# Antibody Fv variants against a bacterial toxin

The target is a bacterial toxin: MTGPEIEFEWDDAKSDACFEERGFDFEYAAQIFLGPVLQKPDDRKEYGEPRIRAAGLIEGIPFMVVYTVRGTCLRIISARKMHRKEWIKWQN

The starting Fv, numbered sequentially along each chain: VH: QVQLVQSGAEVKKPGASVKVSCKAFGYTFTDYYMHWVRQAPGQGLEWVGWINAYNGQTNYAQKFQGRVTMTRDTSISTAYMELSRLRSDDTAVYYCARSPLPFFILDIWGQGTMVTVSS VL: DIQMTQSPSSVSASVGDRVTIACRASESVAPLLNWYQQRPGKAPQLLIYAADNLQSGVPSRFSGSGSGTDFTLTINSLQPEDFATYYCQQGLSSPTTFGGGTKLEIK

All structures here are computed rather than measured, as is every verdict on whether a mutation strengthens, weakens or maintains binding.

## The VL loops and the CDR-H2 edge

The first candidate changes VL alanine 30 to valine and VL proline 31 to valine, both in CDR-L1. It ranks higher and becomes the running best. VL Ala30 only grazes toxin Pro50, whereas valine reaches toxin Pro41, Pro50 and Ile52. Position 31 leaves the latter two for toxin Val69. The pair probably covers this nonpolar surface more fully, though neither mutation can be credited alone.

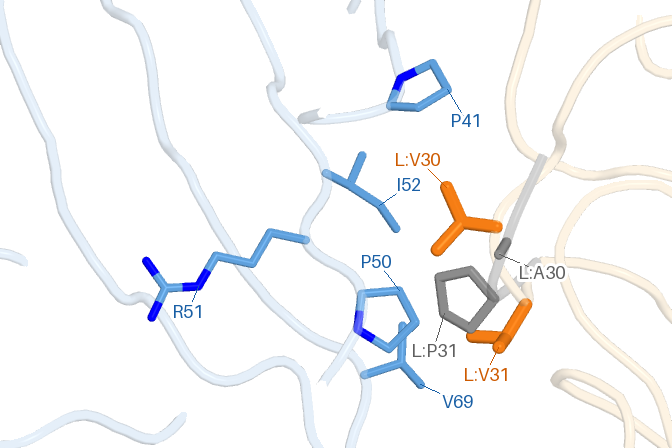
VL alanine 30 and proline 31 to valine, with old side chains gray, new ones orange, and toxin Pro41, Pro50, Ile52 and Val69 blue. Dashes in these pictures mark polar contacts in a single prediction; the description keeps to bonds found in a majority of the models.

With both valines kept, VL leucine 92 to glutamine, in CDR-L3, ranks far lower. The leucine lies against toxin Gln39, Pro41 and Ile52, and its backbone hydrogen-bonds to Gln39. With glutamine, the model cannot place the Fv reliably, which suggests that a polar amide suits this patch poorly.

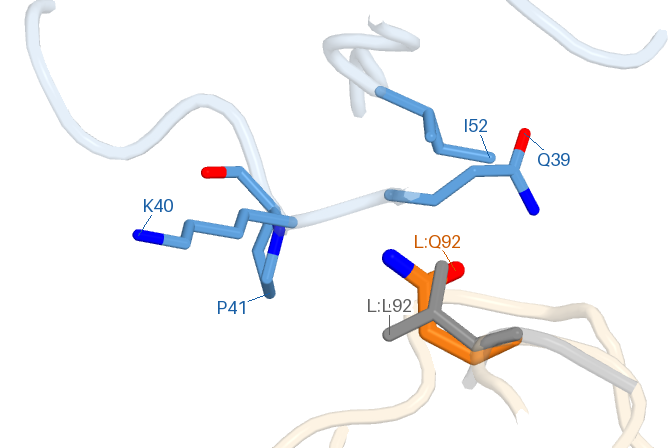
VL leucine 92 to glutamine, overlaid on the earlier pose, with toxin Gln39, Lys40, Pro41 and Ile52.

Pairing VH glutamine 57 to asparagine with VL asparagine 53 to threonine is expected to hurt. Shortening the CDR-H2 side chain removes a faint contact with toxin Leu34, Gly35 and Pro36, while the CDR-L2 position skims toxin Gly71 either way. Such marginal contacts do not really explain the drop.

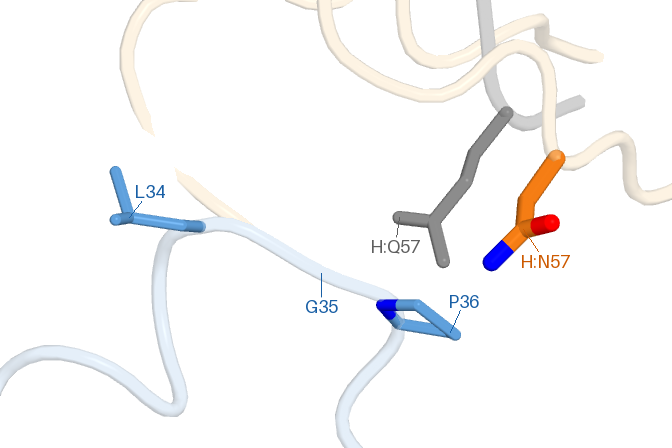
VH glutamine 57 to asparagine, beside toxin Leu34, Gly35 and Pro36.

VL leucine 92 to phenylalanine gives a better predicted binder and is carried forward. The backbone bond and the packing against toxin Gln39, Pro41 and Ile52 remain, and the ring also reaches toxin Lys40. Its broader nonpolar face apparently outweighs the loss of hydrogen bonds from VH Tyr33 and Asn52 to the toxin backbone at Phe33 and Leu34, respectively.

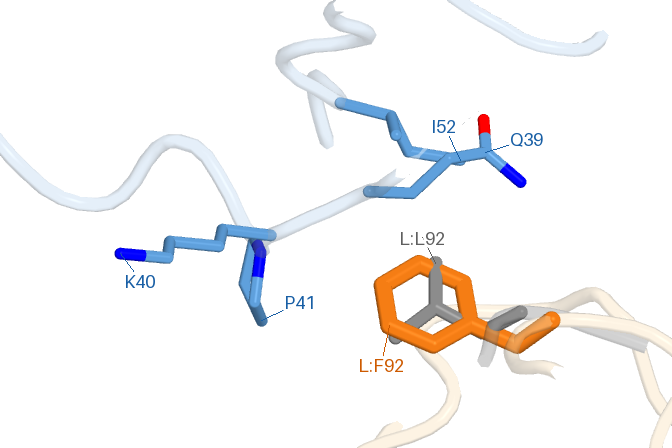
VL leucine 92 to phenylalanine, with toxin Gln39, Lys40, Pro41 and Ile52.

## CDR-H1 and CDR-H3

Changing VH tyrosine 33 to arginine leaves the ranking about level, so tyrosine stays. From CDR-H1, the tyrosine hydrogen-bonds to the toxin backbone at Leu34 and Gly35, while arginine does so at Phe33 and Gly35. VH Asn52 regains its bond, but CDR-H3 gives up some packing. This looks like an even trade between two long hydrogen-bond donors.

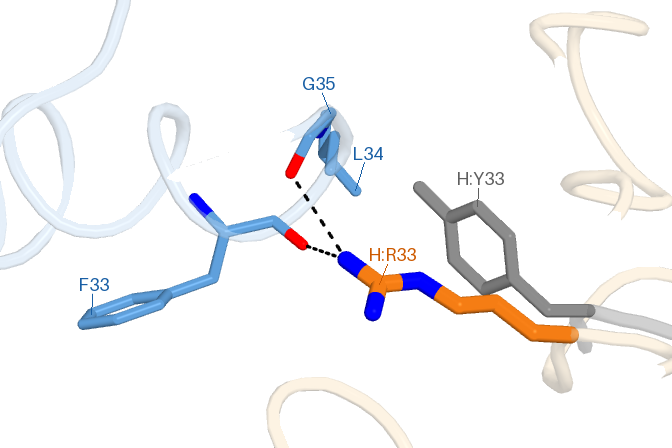
VH tyrosine 33 to arginine, near toxin Phe33, Leu34 and Gly35.

In CDR-H3, VH proline 100 to phenylalanine is expected to reduce affinity. Proline rests on toxin Ile6, and phenylalanine adds toxin Pro4. Further along the loop, however, VH Phe104 loses toxin Ile6, and VH Phe103 exchanges toxin Phe33 and Val37 for Tyr67 and Leu74. Proline's restricted backbone may be positioning its neighbours, a role that added bulk would not replace.

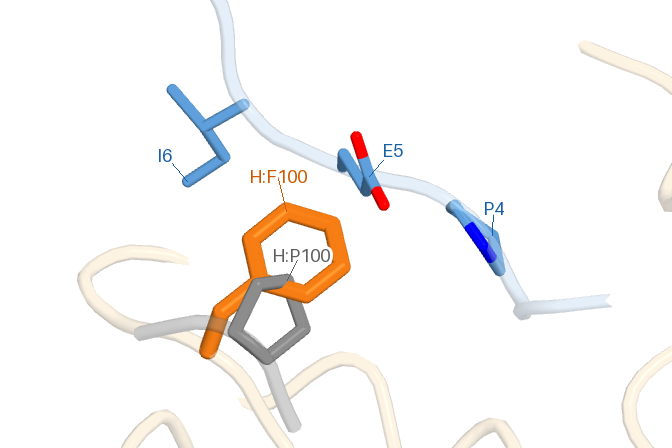
VH proline 100 to phenylalanine, with toxin Pro4, Glu5 and Ile6.

## The VL framework and CDR-L3

The next candidate combines VL tyrosine 49 to serine with VL serine 56 to tyrosine. It ranks about the same and is not kept. The framework tyrosine covers toxin Pro4, Gly71 and Thr72, whereas serine just brushes Thr72. VL Asn53 now settles against toxin Gly71, perhaps compensating. Position 56, in CDR-L2, makes no lasting contact with either side chain.

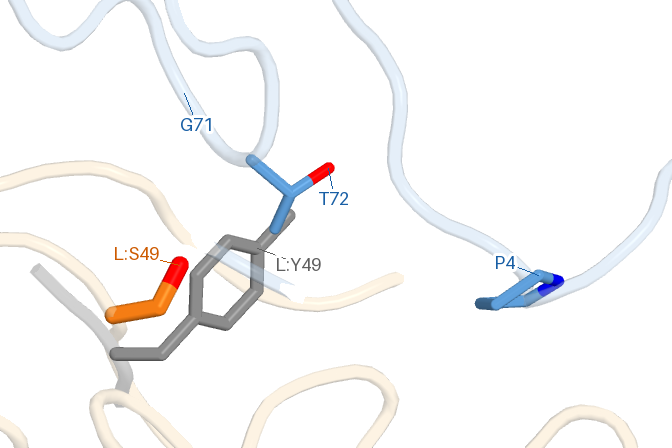
VL tyrosine 49 to serine, beside toxin Pro4, Gly71 and Thr72.

VL phenylalanine 92 to arginine makes the Fv far less likely to bind, by the model. The ring spans toxin Gln39 through Pro41 and Ile52, but arginine yields no trustworthy arrangement to compare. Putting a positive charge against nonpolar side chains, next to toxin Lys40, is a plausible cost.

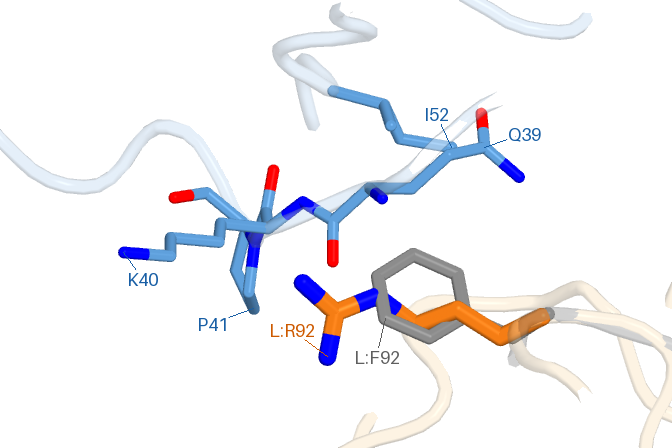
VL phenylalanine 92 to arginine, overlaid on the earlier pose, with toxin Gln39, Lys40, Pro41 and Ile52.

Together, VL tyrosine 49 to glutamate and VL phenylalanine 92 to asparagine rank far lower. Aromatic rings facing toxin Pro4 and Pro41, respectively, give way to smaller polar groups, and the binding geometry becomes uncertain. The earlier glutamine and arginine results suggest that position 92 could account for this, leaving the glutamate's effect unknown.

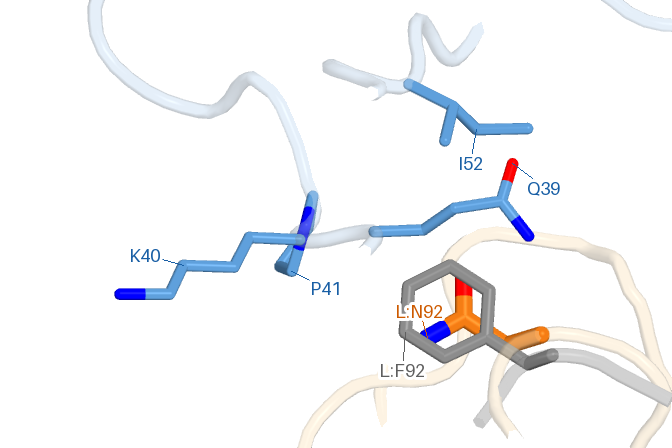
VL phenylalanine 92 to asparagine, with toxin Gln39, Lys40, Pro41 and Ile52.

## In and around the VH loops

A candidate with VH phenylalanine 104 to tyrosine and VL serine 28 to isoleucine is a poorer predicted binder. In CDR-L1, isoleucine firms up a glancing contact with toxin Pro41, but in CDR-H3 the tyrosine loses phenylalanine's hold on toxin Ile6. The Fv shifts, and VH Pro100, Leu101 and Phe103 each lose packing. VH Asp31 gains a backbone hydrogen bond with toxin Glu5, at the price of bringing like charges together. The added hydroxyl may be responsible, but its effect is not isolated.

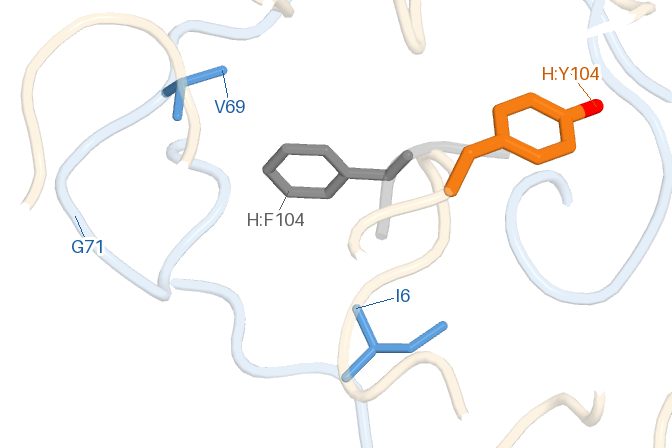
VH phenylalanine 104 to tyrosine, near toxin Ile6, Val69 and Gly71.

VH proline 102 to tyrosine is expected to hurt badly. Proline sits against toxin Gly35, while tyrosine takes up toxin Ile6 and Phe33. VH Leu101 loses those same partners and moves to toxin Leu34, whose backbone bond with VH Tyr33 disappears. The large ring seems to win its contacts by displacing a neighbour.

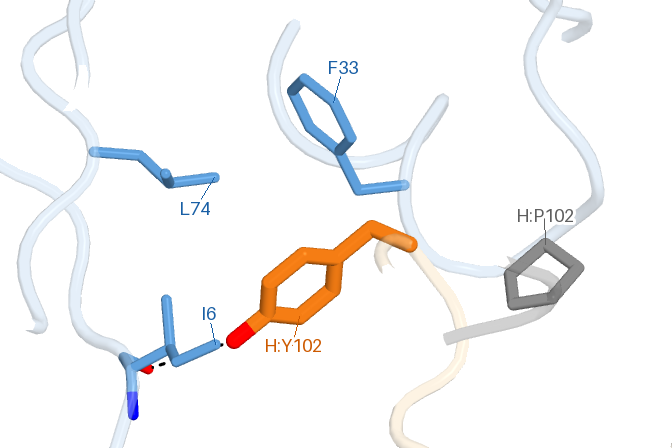
VH proline 102 to tyrosine, with the old binder overlaid on the new pose beside toxin Ile6, Phe33 and Leu74.

Mutating VH tryptophan 50 to isoleucine along with VL serine 56 to isoleucine lowers the ranking. The CDR-H2 tryptophan lies against toxin Pro36, a common pairing of aromatic ring and proline, and isoleucine fails to maintain that contact. VH Phe103 also comes off toxin Phe33 and Val37. Since VL position 56 still has no stable partner, losing the tryptophan is the likelier cause.

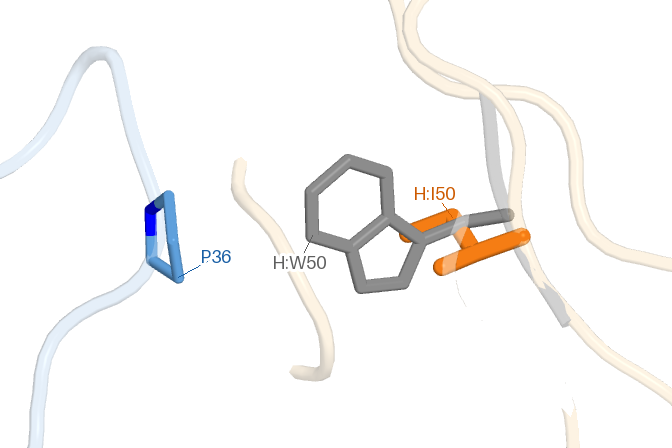
VH tryptophan 50 to isoleucine, beside toxin Pro36.

On its own, VH phenylalanine 104 to glutamine gives a much poorer predicted binder. Both this position and VH Leu101 let go of toxin Ile6, and VH Phe103 leaves toxin Phe33 and Val37. New packing by VH Leu101 and Pro102 evidently does not compensate. The phenyl ring probably helps seat the whole loop on this hydrophobic surface.

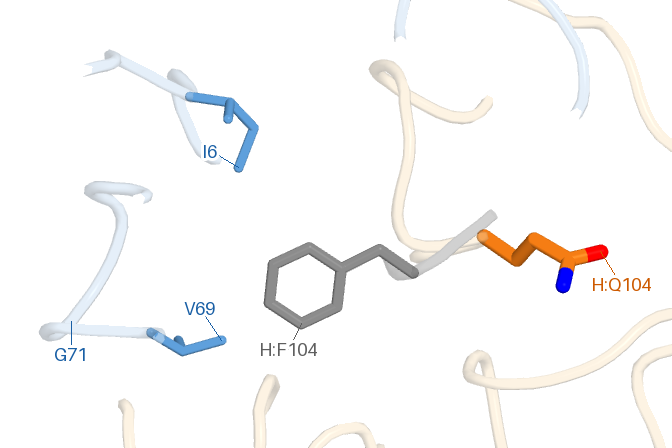
VH phenylalanine 104 to glutamine, near toxin Ile6, Val69 and Gly71.

## The CDR-L3 contact

VL phenylalanine 92 to tyrosine ranks lower. It retains the backbone bond and adds hydrogen bonds to the toxin backbone at Gln39 and Lys40, yet loses the ring's contact with toxin Pro41 and Ile52. Nonpolar packing seems worth more here, perhaps because the new bonds merely replace ones made with water.

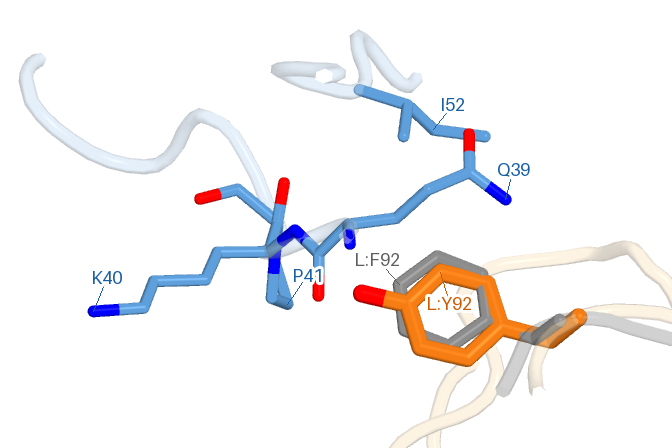
VL phenylalanine 92 to tyrosine, with toxin Gln39, Lys40, Pro41 and Ile52.

Changing VL phenylalanine 92 to tryptophan is expected to reduce affinity sharply. The indole meets the same toxin residues, Gln39, Lys40, Pro41 and Ile52, and the backbone bond survives, so the contacts do not explain the result. The larger ring may simply fit with more strain.

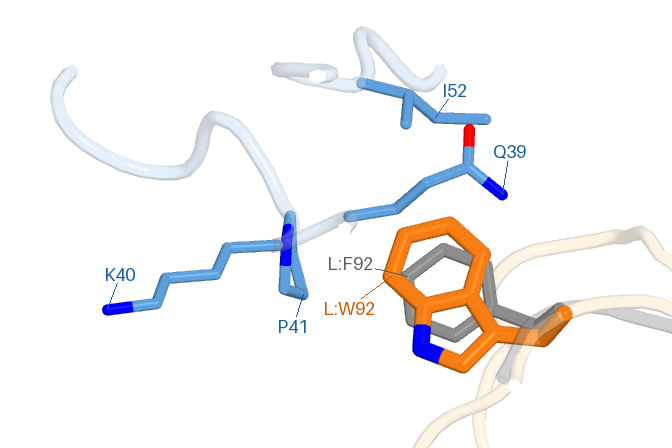
VL phenylalanine 92 to tryptophan, with toxin Gln39, Lys40, Pro41 and Ile52.

## Around the toxin's N-terminal segment

VL tyrosine 49 to isoleucine is expected to enhance affinity and joins the running best. Isoleucine keeps toxin Pro4 and Thr72 but cedes Gly71 to VL Asn53, which packs there and hydrogen-bonds to the backbone. VH Ile105 also gains toxin Ile6. A reasonable reading is that isoleucine makes room, as serine does, while preserving packing that serine gives up.

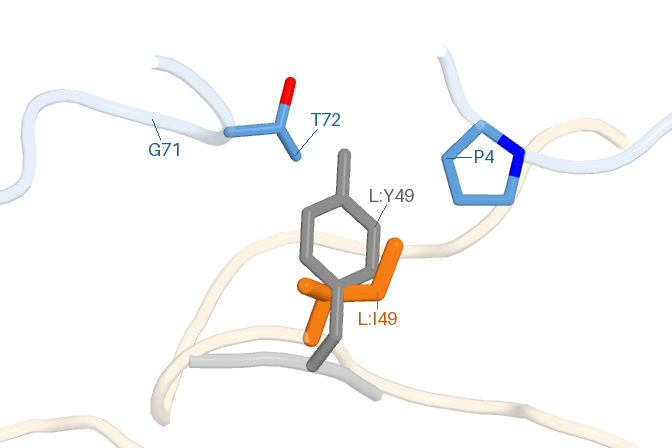
VL tyrosine 49 to isoleucine, beside toxin Pro4, Gly71 and Thr72.

On that background, VH tyrosine 33 to valine plus VH phenylalanine 104 to tyrosine ranks lower. Valine loses both the packing on toxin Leu34 and the bond to its backbone, although VH Asn52 picks up a bond there. VH Tyr104 keeps toxin Ile6 this time, while VL Asn53 loses its bond to toxin Gly71. Either mutation could contribute to the decline.

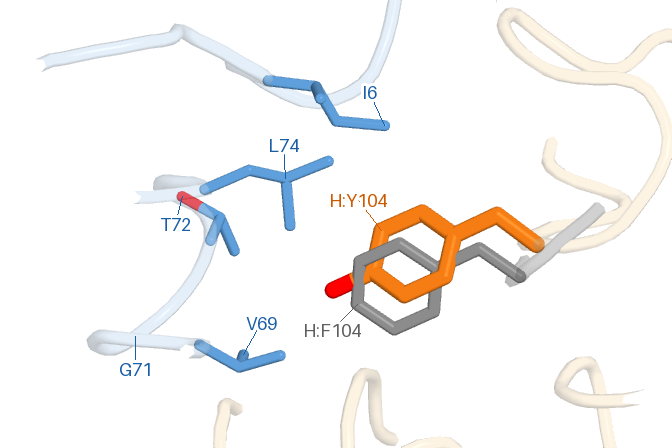
VH phenylalanine 104 to tyrosine, with toxin Ile6, Val69, Gly71, Thr72 and Leu74.

## The whole interface

The best design overall carries VL Val30, Val31, Ile49 and Phe92, with VH unchanged. It ranks far above the start, and its interface is predicted with confidence.

Its sequence is: VH: QVQLVQSGAEVKKPGASVKVSCKAFGYTFTDYYMHWVRQAPGQGLEWVGWINAYNGQTNYAQKFQGRVTMTRDTSISTAYMELSRLRSDDTAVYYCARSPLPFFILDIWGQGTMVTVSS VL: DIQMTQSPSSVSASVGDRVTIACRASESVVVLLNWYQQRPGKAPQLLIIAADNLQSGVPSRFSGSGSGTDFTLTINSLQPEDFATYYCQQGFSSPTTFGGGTKLEIK

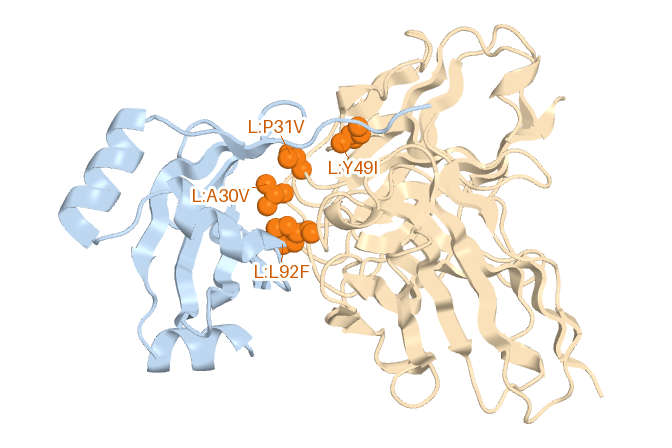
The final complex, with the toxin pale blue, the Fv pale orange and side chains that differ from the start as orange spheres.

The predictions favor a largely nonpolar binding surface with carefully sized side chains. At VL 92 they prefer phenylalanine, covering toxin Gln39 through Pro41 and Ile52. Leucine and tyrosine do less well, and tryptophan, glutamine and arginine far worse. Paired valines at VL 30 and 31 extend the coverage to toxin Pro50 and Val69. At VL 49, isoleucine suits toxin Pro4 and Thr72 while leaving Gly71 to VL Asn53.

In VH, the model favors retaining the hydrophobic run from Pro100 to Ile105 over toxin Ile6, Phe8, Phe33 and Val37. That means avoiding bulky aromatics in place of its prolines and polar groups at VH 104. Alongside, it favors VH Trp50 against toxin Pro36, and a long donor at VH 33, tyrosine or arginine, to reach the toxin backbone around Gly35. Extra contacts or hydrogen bonds are generally not expected to help when they cost this existing nonpolar packing.